Reading a Binder Surface on an SMI1/KNR4 Family Protein

The binder covers a mostly apolar, partly aromatic face of its target, an SMI1/KNR4 family protein from Actinomycetes. Strands form the floor of this face, loops supply exposed aromatic rings, and charged residues of both signs stand around the edge. Everything said here about structure and binding comes from a structural model: likely, but not tested by experiment.

Target sequence: MNAFTRDGFVAWMERLAHLPWPMTLDAFTDLAPELGWHFTGYQYSFTADFAAGTRKVVVIDNEAGDVHTISFVLAKPSLEGVELLTELNDFFSSYVAAASETWGPPIRTVQGRNPVAAWTLPQACITEITRSEEKIHAKFLTPQGARFY
Starting binder sequence: RRPSFGARLRARLRASFPDASPETIDELAAVLTDPDVVYTYAGADVDEAETLRELAREAFDRLDDAFLDDDPDDLDDILSEFARRYPAIRER

Backbone model:
């Protein structure tokens, strides 16, 4: 399983939450190298050097040009299928526990086939994690994006 | 410079719905990037506005996932699916 540690997940969400929001997408692009992130030159895509490995990151702005949502994969299976969903569920539970210990009870949960959990972070940012049948991904919402919630 | 996400959505919506007014295209893009704005446009029908708000949230999540995956689906299908449920586009 190519996955963030639970501490790595929390640490990155905390780092993003303490950036000087609002930021335009262009201003964020100028800041990104300080995070170890680099704009690919294509649309809303960055590469990010995480301890869990280099990942694609998507950064989307709103009508005003301010960064709204930052998304990336937390956990993706390294092997096909046999215990895939069990491993994903174990990682998801670990992320929920770490997030809840750090930020308190989730502000939203969805049970079922594609469970979701979300928390309020500093500066009124939000992080939401979703477990699909194939991966776990995170969406970080800036204060501008969090109005959406 | 790269266009804002909203400007990109408007360009795709305009191409898919060339008969829609510029105001309708602006509404669709605004609701997709800030679904609570739908309450400004829904008038007295609060239940329809709540339904459209949830559809807009779902559409945005699908758009975001399409960009996140290395092999994105047809963005125009996601946009058209939402837009056809929006009152100004939905059939007479």
């Amino acid at each position: 399983m190519n996955a963030f540690t639970r501490d790595g997940f929390v640490a990155w969400m905390e780092r993003l939450a303490h950036l000087p929001w609002p930021m335009t997408l262009d201003a964020f692009t100028d800041l990104a190298p300080e995070l170890g992130w680099h704009f690919t030159g294509y649309q809303y895509s960055f590469t990010a050097d995480f301890a869990a490995g280099t990942r694609k990151v998507v950064v989307i702005d709103n009508e005003a040009g301010d960064v709204h949502t930052i998304s990336f994969v937390l956990a993706k299976p390294s092997l096909e299928g046999v215990e895939l969903l069990t491993e994903l569920n174990d990682f998801f539970s670990s992320y929920v526990a770490a997030a809840s210990e750090t930020w308190g009870p989730p502000i939203r949960t969805v049970q079922g086939r594609n469970p979701v959990a979300a928390w309020t972070l500093p500066q009124a940012c939000i992080t939401e994690i979703t477990r699909s049948e194939e991966k776990i991904h995170a969406k970080f919402l800036t204060p501008q994006g969090a109005r959406f919630y | 410079r790269r266009p804002s996400f909203g400007a990109r959505l408007r360009a795709r919506l305009r191409a898919s719905f060339p008969d829609a007014s510029p105001e309708t295209i602006d509404e669709l893009a605004a609701v997709l990037t800030d679904p609570d704005v739908v309450y400004t446009y829904a008038g007295a029908d609060v239940d329809e506005a709540e339904t459209l708000r949830e559809l807009a949230r779902e559409a945005f999540d699908r758009l975001d996932d399409a960009f996140l995956d290395d092999d994105p689906d047809d963005l125009d299908d996601i946009l058209s699916e939402f837009a056809r449920r929006y009152p100004a586009i939905r059939e007479r």

On the target, V58, I60 and F72 form the apolar floor, Y44 and F148 are the loop aromatics, D26 and E63 are acids, and K135 and K139 are bases. The starting binder, a 92-residue minibinder, lays its N-terminal loop and helix 1 over Y44 and its helix 4 across the strands. Each round makes one or more changes to the parent, the best design so far.

1. Binder residue F60, in the middle of helix 4, rests against target residues I60, H68, T69 and F148. The change is F60N. Is the F60N variant predicted to be a poorer binder of the target than the parent?
Result: Yes, a much poorer binder by prediction, so the parent stays. The model no longer settles on a placement for the binder, so there are no new contacts to read. Asparagine is much smaller than phenylalanine and probably cannot cover the same four residues.

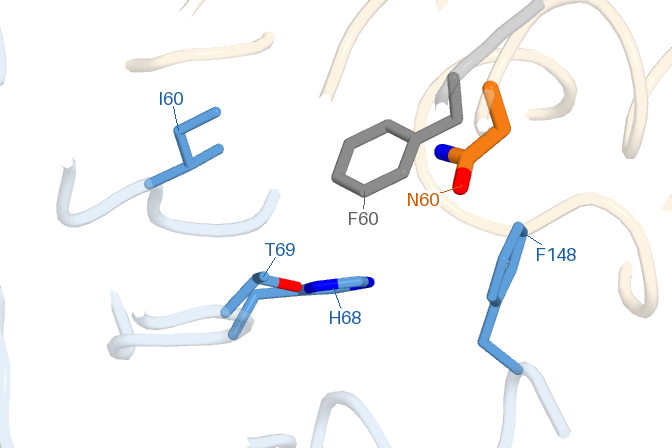
Close-up of F60N laid onto the earlier design's pose, with the old side chain in gray, the new one in orange and target residues I60, H68, T69 and F148 in blue. Each close-up shows one of several predicted models, with close polar atoms joined by dashes; the text follows the consensus of the predictions, so the two can differ.

2. Binder residue L68, also on helix 4, sits against V58, S71, F72 and H137 of the target. The change is L68K. Categorise its predicted effect: affinity-enhancing, affinity-reducing or affinity-neutral.
Result: Affinity-reducing, and strongly so in the prediction; the parent is kept. Again the model finds no reliable placement. A likely reason is that lysine puts a positive charge where leucine had apolar neighbours in V58 and F72.

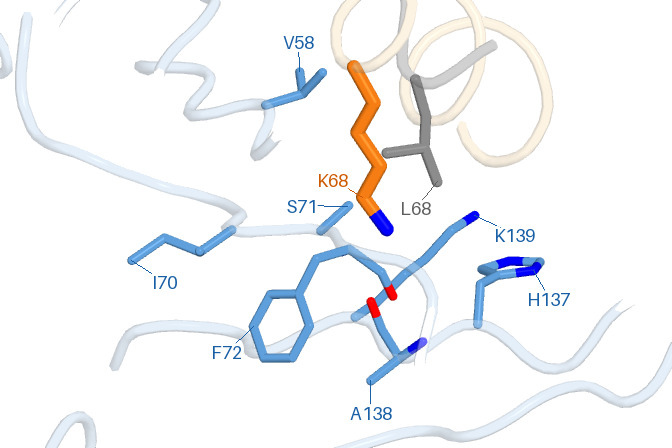
Close-up of L68K laid onto the earlier design's pose, with target residues V58, I70, S71, F72, H137, A138 and K139.

3. Binder residue R8, on helix 1, lies against the ring of the target's Y44. The change is R8F. Say whether R8F raises predicted binding.
Result: It does, and R8F is carried into the new parent. F8 touches the same residue, Y44, so the contact changes in character rather than in place. An apolar side chain probably suits the tyrosine ring better than a charged one.

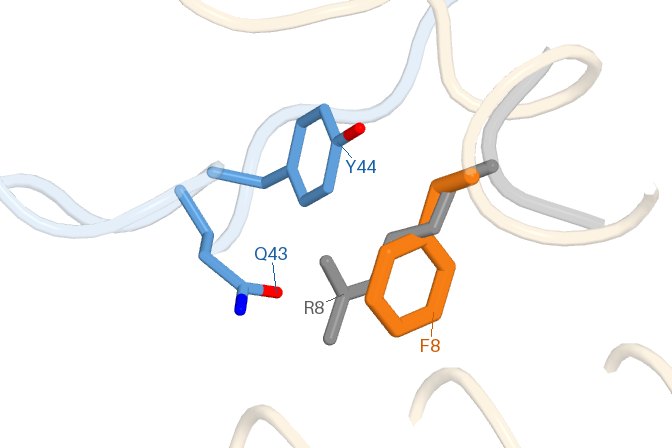
Close-up of R8F beside target residues Q43 and Y44.

4. The position is L68 once more, whose main contact in the current parent is the target's V58. The change is L68Y. I only have budget for variants that improve predicted binding. Does L68Y qualify?
Result: It doesn't; predicted binding drops a long way, and the parent is unchanged. No trustworthy pose emerges. Tyrosine is bulkier than leucine and carries a polar hydroxyl, and either feature may be unwelcome against this part of the strands.

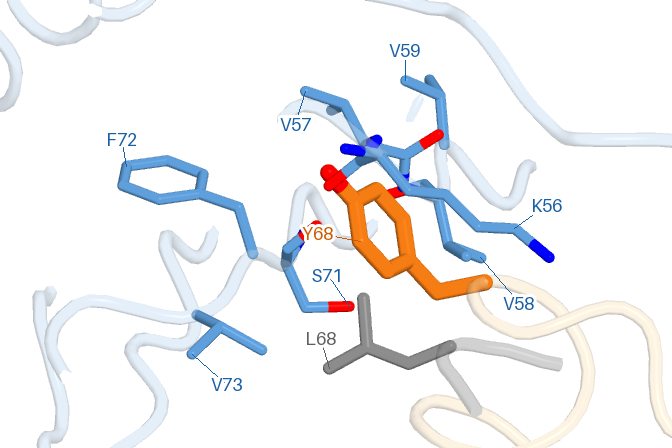
Close-up of L68Y laid onto the earlier design's pose, with target residues K56, V57, V58, V59, S71, F72 and V73.

5. Two changes come together: P3L in the N-terminal loop and F8M on helix 1. P3 hydrogen-bonds to Y44 of the target through its own backbone, and F8 sits against the same tyrosine. Is the double variant predicted to be a poorer binder than the parent?
Result: No, an equivalent binder as far as the model can tell, so the parent stays. L3 keeps the backbone hydrogen bond and M8 still touches Y44. Methionine is also apolar, which may be why the contact survives.

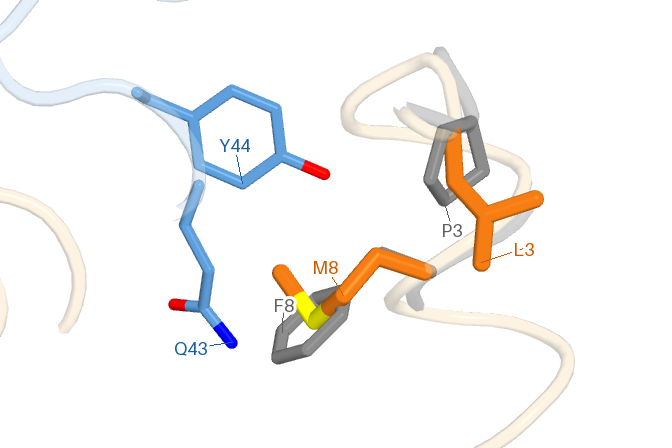
Close-up of P3L and F8M, with target residues Q43 and Y44.

6. Binder residue D36, on helix 3, lies against the target's F148. The change is D36K, which reverses the charge. Is it expected to be affinity-enhancing, affinity-reducing or affinity-neutral?
Result: Affinity-neutral in the prediction; the parent stays. K36 still rests against F148. The contact evidently doesn't depend on a negative charge, perhaps because the carbon chain of lysine can also lie against the ring.

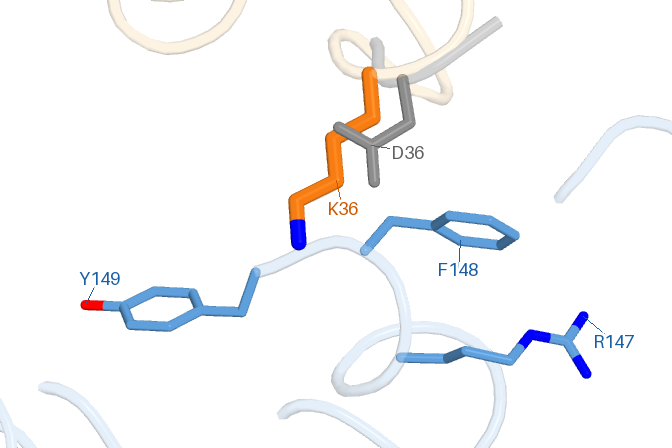
Close-up of D36K, with target residues R147, F148 and Y149.

7. Binder residue R10, on helix 1, forms a salt bridge with the target's E63. The change is R10H. Say whether it raises predicted binding.
Result: It doesn't; predicted binding is flat, and R10 stays in the parent. H10 makes no lasting contact with the target, so the salt bridge is gone. Histidine is shorter and often uncharged, which would explain the lost bridge. The level outcome suggests that this single edge contact contributes little here.

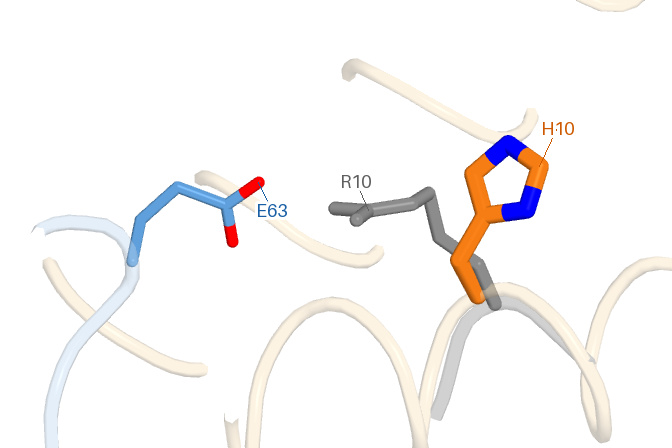
Close-up of R10H beside target residue E63.

8. The changes are S16T on helix 1 and T33A on helix 2. S16 has no lasting contact with the target, while the backbone of T33 hydrogen-bonds to H68. I can only pay for variants with better predicted binding. Does this pair qualify?
Result: It doesn't; predicted binding is flat and the parent is retained. T16 is as uninvolved as S16 was, and A33 has only a fleeting contact with H68. The interface seems to tolerate the weaker contact, though the pair was not separated.

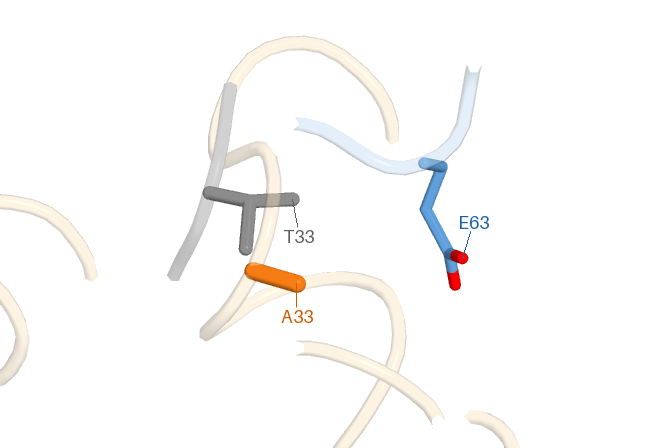
Close-up of T33A beside target residue E63.

9. The changes are P3A and L68I. P3 offers its backbone hydrogen bond to Y44, and L68 rests on V58. Is this double variant predicted to bind the target less well than the parent?
Result: No, the two are predicted to be equivalent, and the parent stays. A3 keeps the backbone hydrogen bond, and I68 touches V58 and S71. Isoleucine is apolar and the same size as leucine, so it probably meets the same need.

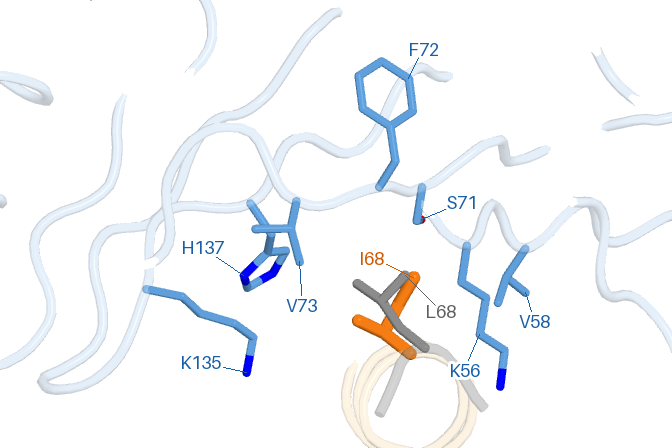
Close-up of L68I, with target residues K56, V58, S71, F72, V73, K135 and H137.

10. The changes are F5L on helix 1 and F60R on helix 4. F5 touches Y44 and I60 of the target and hydrogen-bonds to D61 through its backbone; F60 rests against I60, H68 and T69. Categorise the pair's predicted effect: enhancing, reducing or neutral.
Result: Affinity-enhancing by prediction, and both changes enter the new parent. L5 keeps all the contacts of F5. R60 lies against H68 and hydrogen-bonds to T69, while T33 now reaches N62 and E63. Arginine is long enough to reach the polar residues here, a plausible benefit, but the gain cannot be assigned to either change alone.

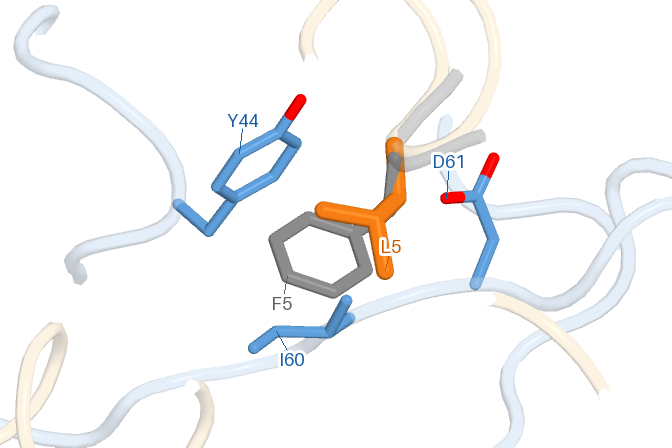
Close-up of F5L, with target residues Y44, I60 and D61.

11. The changes are R2K in the N-terminal loop and D70E just after helix 4. R2 touches L25, F39 and Y44, forms a salt bridge with D26 and hydrogen-bonds to T29; D70 only grazes K56. Say whether the pair raises predicted binding.
Result: It doesn't; it lowers it greatly, and the parent stands. K2 keeps L25, F39 and the hydrogen bond to T29, but loses Y44 and the salt bridge. E70 has no lasting contact. Lysine is still positive, so charge alone may not replace arginine's larger head group, though D70E may also contribute.

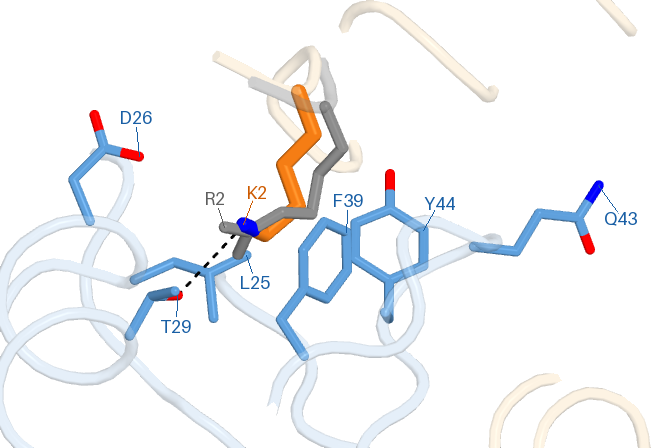
Close-up of R2K, with target residues L25, D26, T29, F39, Q43 and Y44.

12. The changes are R2Q and L68V. R2 has the contacts described in the previous round. L68 touches V58, S71, F72 and H137, and its backbone hydrogen-bonds to K56. With a budget only for predicted improvements, does this pair qualify?
Result: It doesn't; predicted binding falls steeply, and the parent is kept. Q2 still touches L25, F39 and Y44 and its side chain hydrogen-bonds to the backbone of Y44, but the salt bridge to D26 is gone. V68 keeps only V58 and S71. Lost charge at one site and lost bulk at the other could each matter; this round cannot divide the blame.

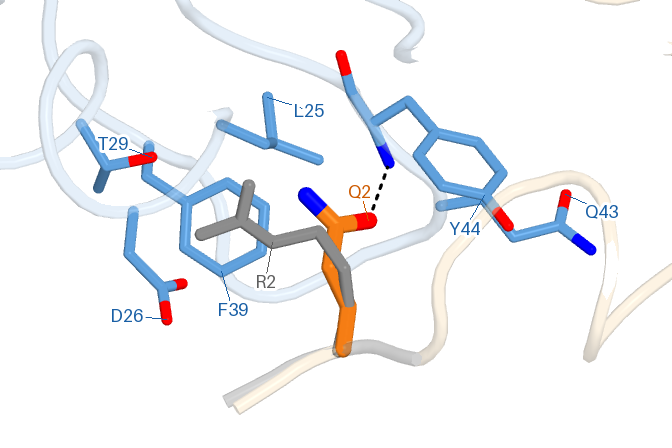
Close-up of R2Q, with target residues L25, D26, T29, F39, Q43 and Y44.

13. Binder residue L5, on helix 1, sits against Y44 and I60 and hydrogen-bonds to D61 through its backbone. The change is L5K. Is it predicted to be a poorer binder than the parent?
Result: Yes, far poorer in the prediction, so L5 remains. The model gives no dependable pose. Lysine's charge is probably a bad match for the apolar contact with I60.

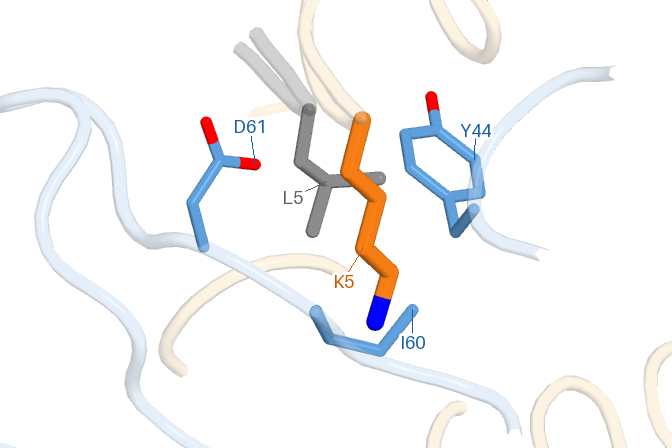
Close-up of L5K laid beside target residues Y44, I60 and D61.

14. The changes are D61N and D64Y, both on helix 4. Each aspartate forms a salt bridge with the target's K139, and D64 also lies against that lysine. Which predicted category fits the pair: enhancing, reducing or neutral?
Result: Affinity-reducing, by a wide margin in the model; the parent stays. N61 is left with a marginal contact to K139. Y64 gains I60, H68 and T69, with hydrogen bonds to the last two. Those gains do not rescue the design, and losing both negative charges facing K139 is the likeliest reason.

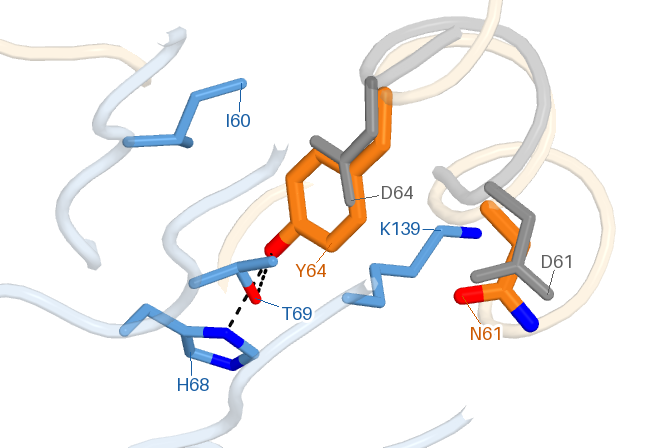
Close-up of D61N and D64Y, with target residues I60, H68, T69 and K139.

15. The changes are G6V on helix 1 and D36N on helix 3. G6 comes only marginally near E63, and D36 rests against F148. Say whether the pair raises predicted binding.
Result: It doesn't; it lowers it, and neither change is kept. V6 now presses against E63, while N36 keeps F148 and adds a side-chain hydrogen bond to its backbone. T33 loses its contacts with E63. An apolar valine beside an acid is a doubtful match, but the two changes were not tested apart.

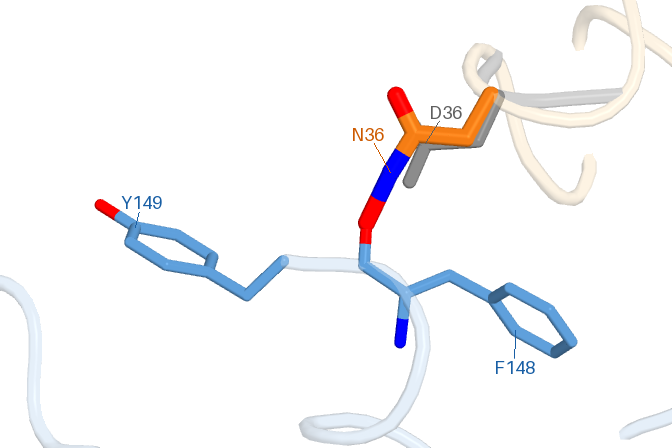
Close-up of D36N, with the old binder laid onto the new pose and target residues F148 and Y149 drawn.

16. D36 is again the position, resting against the target's F148. The change is D36E. The budget covers only predicted improvements. Does D36E qualify?
Result: It qualifies; predicted binding goes up, and D36E joins the parent. E36 touches F148 just as D36 did, and a few contacts elsewhere disappear. The listed contacts therefore do not explain the gain. Glutamate's slightly longer side chain may help, but that is only a guess.

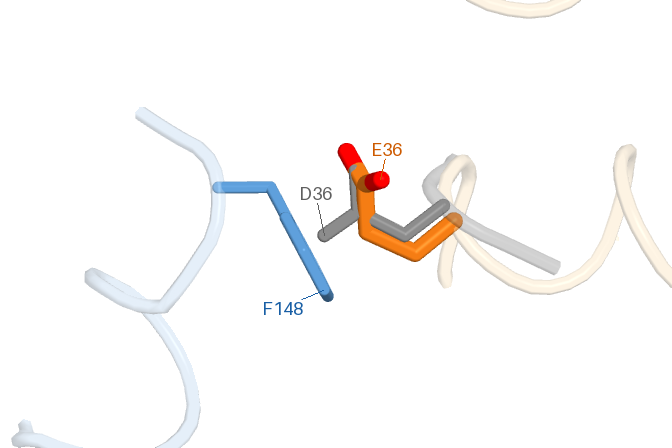
Close-up of D36E beside target residue F148.

The best design overall carries R8F, F5L, F60R and D36E, and is predicted to bind far better than the starting binder.
Final binder sequence: RRPSLGAFLRARLRASFPDASPETIDELAAVLTDPEVVYTYAGADVDEAETLRELAREARDRLDDAFLDDDPDDLDDILSEFARRYPAIRER

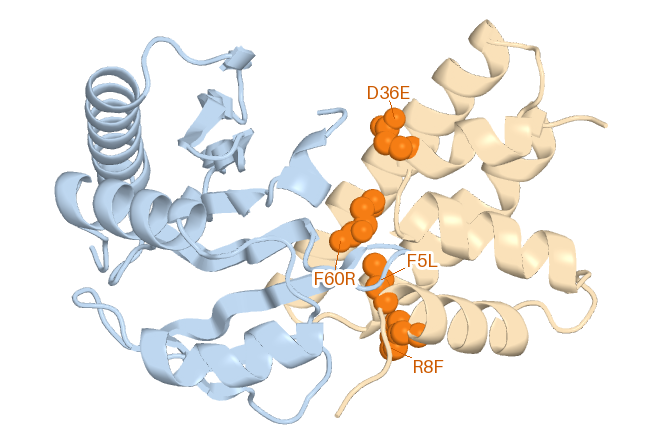
The whole final complex, with the target in pale blue, the binder in pale orange and the side chains that differ from the start as orange spheres.

What does this target want from a binder? The predictions favor an apolar core with matched charges around it. At position 68, over V58 and F72, they favor leucine, with isoleucine tolerated; lysine and tyrosine are strongly disfavored, and valine is suspect, though it was tried only alongside R2Q. Position 5, near Y44 and I60, wants an apolar side chain and not lysine. Position 8, near Y44, takes phenylalanine or methionine in preference to arginine, although F8 is not among the main contacts of the final complex.

Position 60 needs reach. Asparagine fails there, while arginine succeeds in company with F5L. Arginine at position 2 looks valuable for its combined contacts with D26, T29 and the nearby rings; both replacements coincided with large losses, but each had a partner change. Aspartates at 61 and 64 suit K139, and removing both together is costly.

Other positions are more forgiving. The salt bridge from R10 to E63 can be lost without a predicted penalty, and position 3 tolerates changes that keep its backbone hydrogen bond to Y44. At position 36, glutamate is favored and lysine tolerated. The main things to avoid are a lysine aimed at the apolar floor, a side chain too short to reach its partners, and the loss of the acids that face K139.